User: Which surface of the target, large ribosomal subunit protein uL11z, does this 86-residue minibinder cover?

Target: MPPKLDPSQIVDVYVRVTGGEVGAASSLAPKIGPLGLAPKKIGEDIAKETAKEWKGLRVTVKLTVQNRQAKVTVVPSAAALVIKALKEPERDRKKVKNIKHNGNISFDDVTEIARIMRPRSIAKELSGTVREILGTCVSVGCTVDGKDPKDIQQEIQDGEVEIPEN

Starting binder: GRRLSEEQELRFQEIYSIYFRNPEGAREEFARKYPGELSPELAAAFDAFVRVERLFEFGDPEAAQRLVEEYRRSDNPELRALPRLF

The two are predicted to dock like this:
Amino acid sequence: MPPKLDPSQIVDVYVRVTGGEVGAASSLAPKIGPLGLAPKKIGEDIAKETAKEWKGLRVTVKLTVQNRQAKVTVVPSAAALVIKALKEPERDRKKVKNIKHNGNISFDDVTEIARIMRPRSIAKELSGTVREILGTCVSVGCTVDGKDPKDIQQEIQDGEVEIPEN
Amino acid sequence: GRRLSEEQELRFQEIYSIYFRNPEGAREEFARKYPGELSPELAAAFDAFVRVERLFEFGDPEAAQRLVEEYRRSDNPELRALPRLF
Repeated sequence: MPPKLDPSQIVDVYVRVTGGEVGAASSLAPKIGPLGLAPKKIGEDIAKETAKEWKGLRVTVKLTVQNRQAKVTVVPSAAALVIKALKEPERDRKKVKNIKHNGNISFDDVTEIARIMRPRSIAKELSGTVREILGTCVSVGCTVDGKDPKDIQQEIQDGEVEIPEN
Repeated sequence: GRRLSEEQELRFQEIYSIYFRNPEGAREEFARKYPGELSPELAAAFDAFVRVERLFEFGDPEAAQRLVEEYRRSDNPELRALPRLF
């Protein structure tokens, strides 16, 4: 069990939240009370940090705790990043809306999301992470460049689409 | 629902911290750092946590939620604790 008594040490605490919502202090108190943090204040800080870009999305936050203070960092998920990209307006990109009316993102968006998620991915190459993000797109129900994400996954697996190594 | 015990909270936060740093090798790292603490019940909960997190991070969040709800009815108390984390 990790020690919890030295306030100068850095401790990370992870909490899943709905962006922009002030969560119940009772769910935070067991996680952070022993670290000397006030659950109500931390709940408000989390809500503020997640309100602008993550409103309504289930995301994980990392609380970096030191000296009885906490820094709030959002840990994104692929689904949250895909849904966020779908909400962003595109002036010229609404020409094909298709599968289950859930929207469309570009392959460039998929690749950028893959780069963001790369540290969390177990794939050996970026192409593997891109295929993971395309799987997320299948689950979300969106299209990618107007195509079924499963088709693009197959093209990558077959070597028909080049993905940067990085 | 029931609140997690303080010991369960600290344990799952340590598991999540190790998983965040080392997703592929998290279980092995935990076993090395805490020899003898990986009971069969905790090992099952560890694997379930990773499975749910992988689904949330990269997969189907609705499937992740369905798994979490299945664990609520488990005979394993460590698995019953997982829904409070998600």

Expert: It covers a strand surface and the helices to either side. Binder helix 1 lies against the target's P30, K31 and Y14, while helix 3 runs from the target's R16 to a pocket lined by M117, R120 and I133. All structures and outcomes here are computed predictions, not assay results.

User: With that binder as the working design, is it correct to say that the candidate L10M+F20Y+F56Y outperforms it?

Expert: No, predicted performance is on par, so the working design stays. In binder helix 1, M10 gains a contact with the target's M1, and Y20 keeps the phenylalanine's contacts with target Y14, V75 and R120. In helix 3, Y56 still meets target R16 but leaves R58 and S77. The salt bridge from binder E53 to target R16 also disappears.

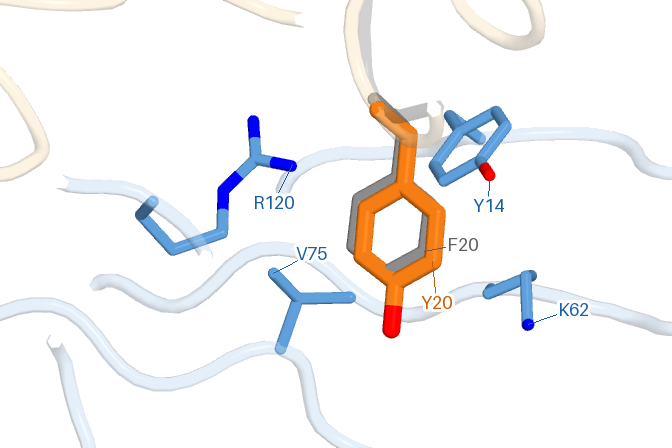
F20Y beside target Y14, V75 and R120, with the old side chain gray, the new one orange and target residues blue. In every panel, a dashed line is a polar contact in that particular model; the description keeps to bonds found in a majority of the models.

User: How would you describe the impact of E9W+F56Y on binding?

Expert: Negligible, the predictions suggest, and neither replacement is kept. In binder helix 1, E9 touches target P30 and pairs with the positive charge of K31, whereas the neutral W9 only rests against K31. Y56 again keeps just target R16, and binder E53 again loses its salt bridge. The contacts don't explain why these losses cost so little.

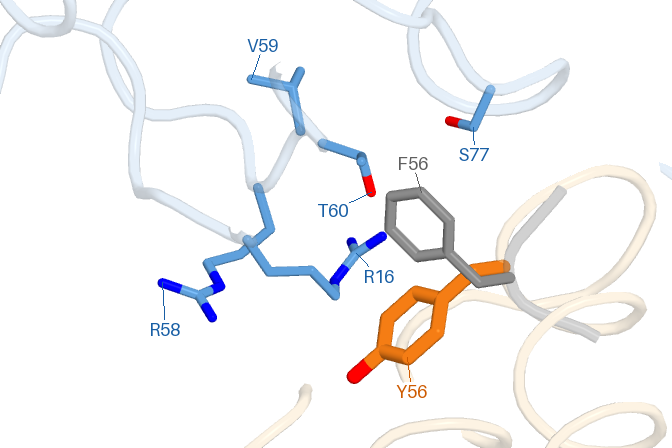
F56Y with target R16, R58 and S77.

User: Does E37I+F56L bind less or more avidly than the working design?

Expert: About equally avidly, by prediction, so nothing changes. Binder loop position 37 has no lasting contact with either side chain. L56 holds only target R16, and binder E53's salt bridge is lost. An aromatic ring at 56 therefore seems dispensable in this background.

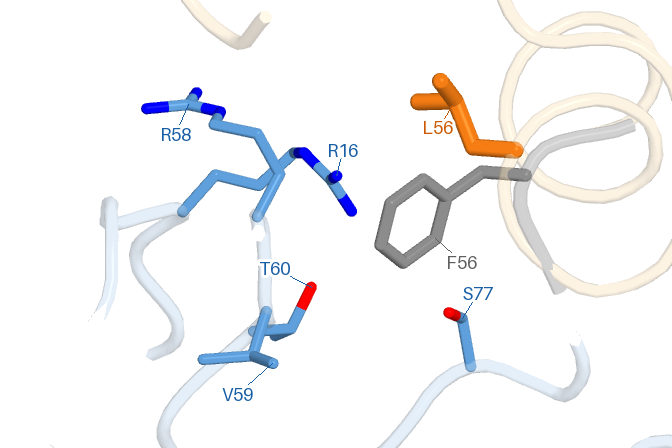
F56L near target R16, R58 and S77.

User: Is it correct that E9H+F20Y outperforms the working design?

Expert: Correct, it is predicted to bind better and becomes the working design. H9 gives up the salt bridge to target K31 but stays against P30, whose ring can suit a flat imidazole. Y20 adds target T60 to its existing partners and keeps its backbone hydrogen bond to R120. Since the replacements come together, neither can take the credit alone.

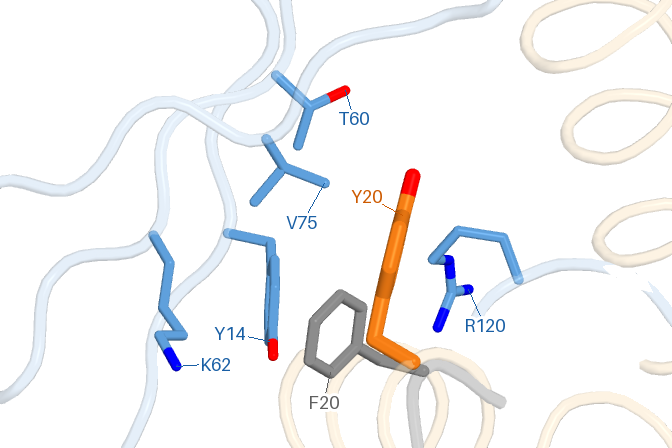
F20Y among target Y14, T60, V75 and R120.

User: What is the impact of E6P+H9W?

Expert: Negative, most likely, on the computed comparison, and both are dropped. In binder helix 1, E6 lies against target P34, a contact that proline loses. W9 sits on target K31 instead of P30. Binder Y19 gains target R120, but binder R11 and Y34 lose target M1, and F56 loses target R58, suggesting a shift beyond the replaced positions.

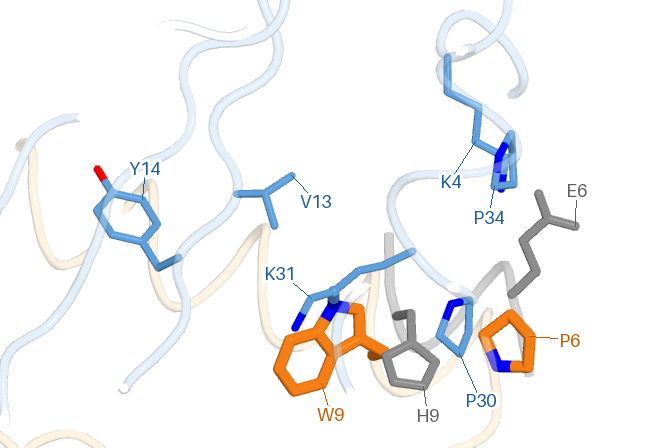
E6P+H9W with target P30, K31 and P34.

User: Does H9W+L10M bind less or more avidly?

Expert: Far less avidly in the prediction, so the working design stands. W9 trades target P30 for V13, K31 and L35, with a hydrogen bond to the K31 backbone, and M10 reaches target P2. Meanwhile binder F56 leaves target R58 and S77, and binder F86 leaves target R16. Those losses may outweigh the local gains.

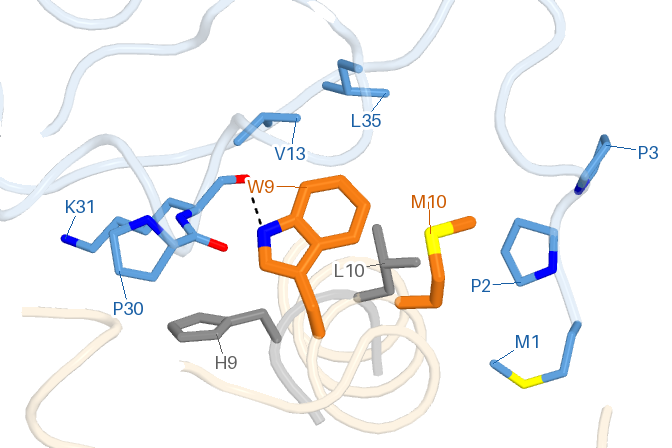
H9W+L10M beside target P2, V13, K31 and L35.

User: Would it be correct to say that H9F+L85P outperforms the working design?

Expert: No, it is predicted to underperform by a wide margin and is set aside. F9 extends from target P30 to K31 and P34, while binder E6 loses P34. In helix 5, L85's backbone hydrogen bond to target K31 goes, and P85 only grazes target R16. Proline may distort this end of the binder, though its effect isn't isolated. New contacts from binder E62 and F86 to target R58 apparently don't compensate.

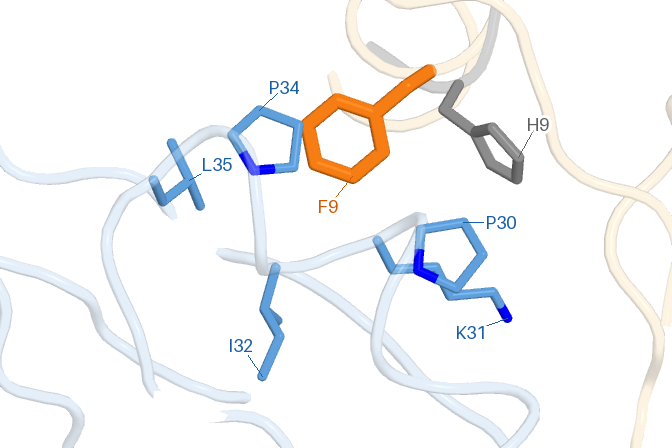
H9F against target P30, K31 and P34.

User: How would you describe the effect of Y34R+E57G?

Expert: Negative, according to the prediction, so neither carries forward. Binder loop residue Y34 touches target M1 and P2, while arginine finds no stable partner. In helix 3, G57 keeps the backbone hydrogen bond to target A78 but has no carboxylate to pair with R120. Binder R11 also loses target M1, Y20 its hydrogen bond, and E53 its salt bridge. Either replacement could be responsible.

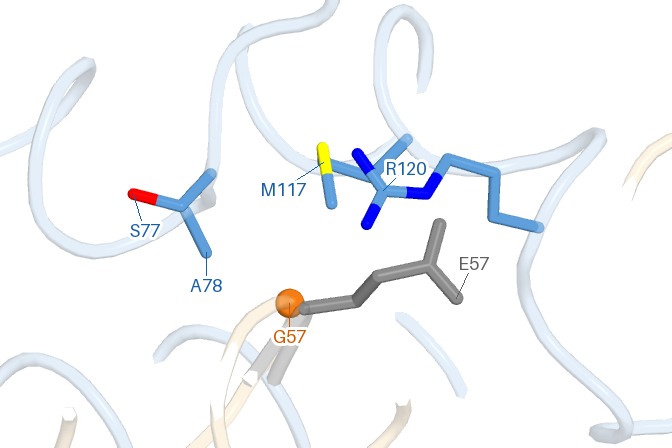
E57G near target A78 and R120.

User: Is E6I+L10M a less or more avid binder than the working design?

Expert: More avid, as modelled, and both replacements join H9 and Y20 in the working design. I6 touches target P34 just as glutamate does, and a nonpolar side chain plausibly suits that proline ring better. Position 10 has no persistent contact before or after. The contacts alone don't explain the gain or apportion it.

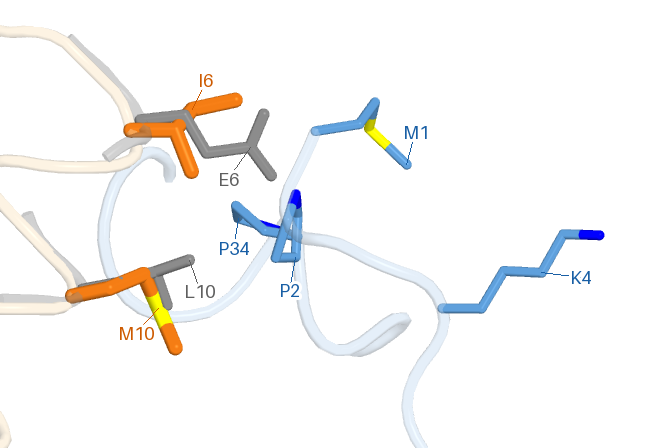
E6I+L10M with target M1, P2, K4 and P34.

User: Is it correct that H9W+L42K+F56Y outperforms this working design?

Expert: Incorrect; its predicted binding is much worse, and it is discarded. W9 spreads over target V13, K31, P34 and L35 and hydrogen-bonds to the P30 and K31 backbone. Binder position 42, in helix 3, stays off the target. Y56 keeps target R16 but gives up R58, V59 and S77, while binder P61 and F86 lose target A79 and R16, respectively.

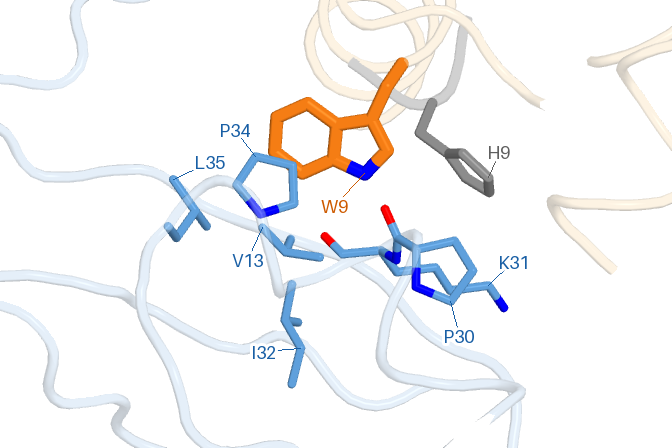
H9W among target V13, P30, K31, P34 and L35.

User: What is the impact of just H9W+F56Y?

Expert: Strongly negative, the predictions say, so the working design remains. W9 moves from target P30 to V13 and K31, Y56 again retains only target R16, and binder L85 loses its hydrogen bond to target K31. A large drop thus occurs without L42K. Tyrosine's hydroxyl may fit poorly at 56, although earlier candidates carry it with no net cost.

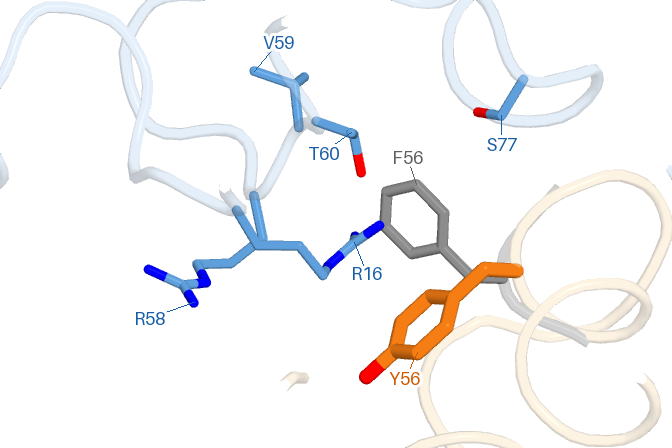
F56Y beside target R16, R58, V59 and S77.

User: Does Q13F+Y16F+F58Y bind less or more avidly?

Expert: Much less avidly, by computation, and none is kept. In binder helix 1, F13 keeps target V13 and adds K31 but cannot make glutamine's hydrogen bond to the Y14 backbone. F16 stays on target Y14 but lacks the hydroxyl for bonding to target R16. In helix 3, Y58 puts a hydroxyl into the pocket at target M117 and I133, gaining A78 but losing R120 and S121. Binder Y20 also loses its hydrogen bond to R120.

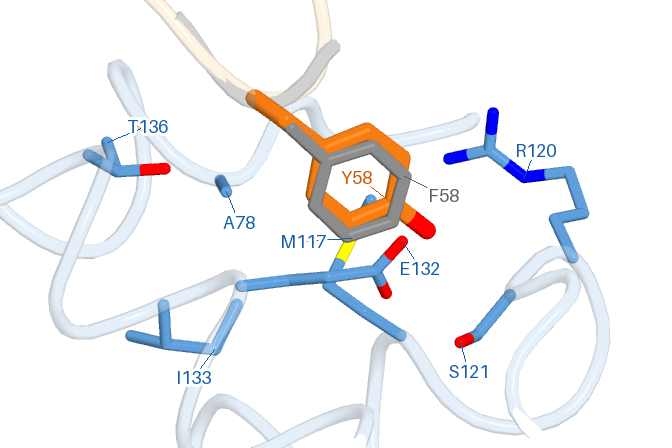
F58Y with target A78, M117, R120, E132 and I133.

User: Is it correct to say that Y16F+Y20L+F58Y outperforms the working design?

Expert: No, it is expected to underperform badly and is dropped. The binder cannot be placed reliably on the target, so its new contacts are unknown. The replacements remove the hydroxyl that bonds to target R16 and the ring lying on Y14, V75 and R120, and make position 58 more polar. Y16F+F58Y is shared with the previous candidate, which casts suspicion on that pair.

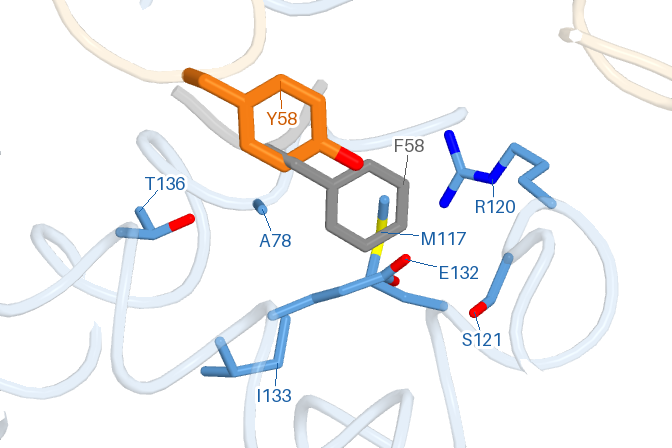
F58Y near target M117, R120, I133 and T136.

User: How would you describe the impact of Q13A+Y20F?

Expert: Sharply negative in the prediction, leaving the working design unchanged. The short A13 loses both target V13 and the hydrogen bond to the Y14 backbone. F20 keeps tyrosine's contacts and adds target T60, and binder F86 gains a backbone hydrogen bond to target R58. The contacts point toward Q13A, but Y20F may contribute.

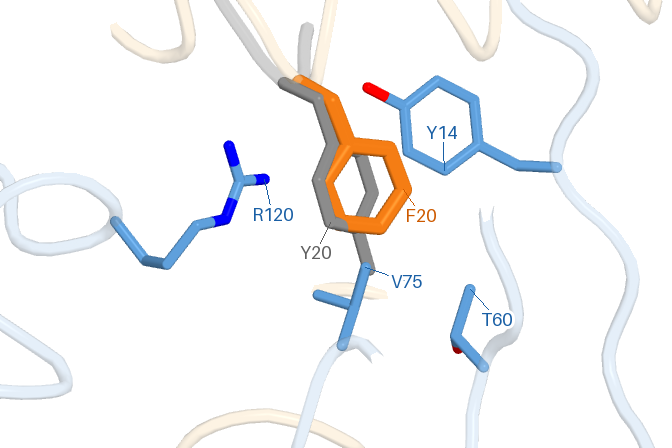
Y20F beside target Y14, T60, V75 and R120.

User: Does H9W+P83A+F86L bind less or more avidly than the working design?

Expert: More avidly, by prediction, and all three are adopted. W9 leaves target P30 for the nonpolar V13, P34 and L35 and hydrogen-bonds to the K31 backbone. Binder position 83, in helix 5, remains out of contact, while terminal L86 merely brushes target K31 in place of F86's contact with R16. M10 gains target L5, I6 leaves P34, and Q13 loses V13 and its hydrogen bond to Y14. W9 makes similar contacts in much poorer candidates, so its value may depend on the accompanying C-terminal replacements.

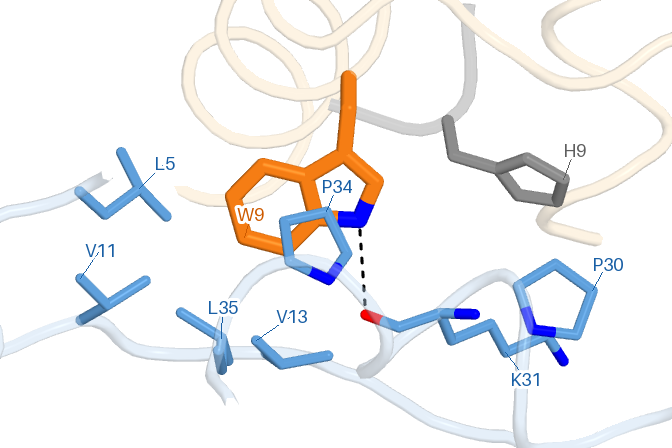
H9W with target V13, K31, P34 and L35.

User: Which design is best overall?

Expert: The one carrying E6I+E9W+L10M+F20Y+P83A+F86L. It is predicted to bind far better than the start, with a confidently modelled interface.

Its sequence: GRRLSIEQWMRFQEIYSIYYRNPEGAREEFARKYPGELSPELAAAFDAFVRVERLFEFGDPEAAQRLVEEYRRSDNPELRALARLL

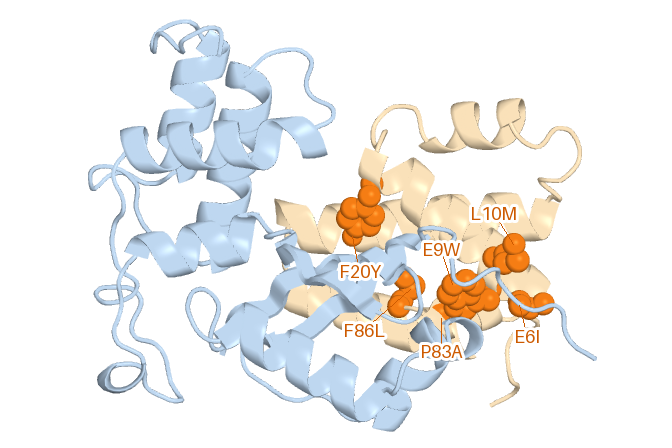
The whole final complex, with the target pale blue, the binder pale orange and side chains that differ from the start as orange spheres.

User: What does this target want from a binder?

Expert: The predictions favor a helix 3 that mixes rings with complementary charges. F58 fills the pocket at target M117 and I133, and F56 spans target R16, R58, V59 and S77. Binder E53, R54 and E57 pair with target R16, E132 and R120, respectively. On helix 1, they favor tyrosines at 16 and 20 against target Y14, and nonpolar residues at 6 and 10 near the target's N-terminus.

Tryptophan at 9 covers target V13, P34 and L35, but comes out ahead only alongside P83A+F86L. Glutamine is the safer choice at 13, although the best design does without its hydrogen bond. The predictions lean against prolines at 6 and 85, Y34R+E57G and Y16F+F58Y, and no candidate replacing F56 improves. Because every candidate combines replacements, these preferences are firmer for combinations than for single residues.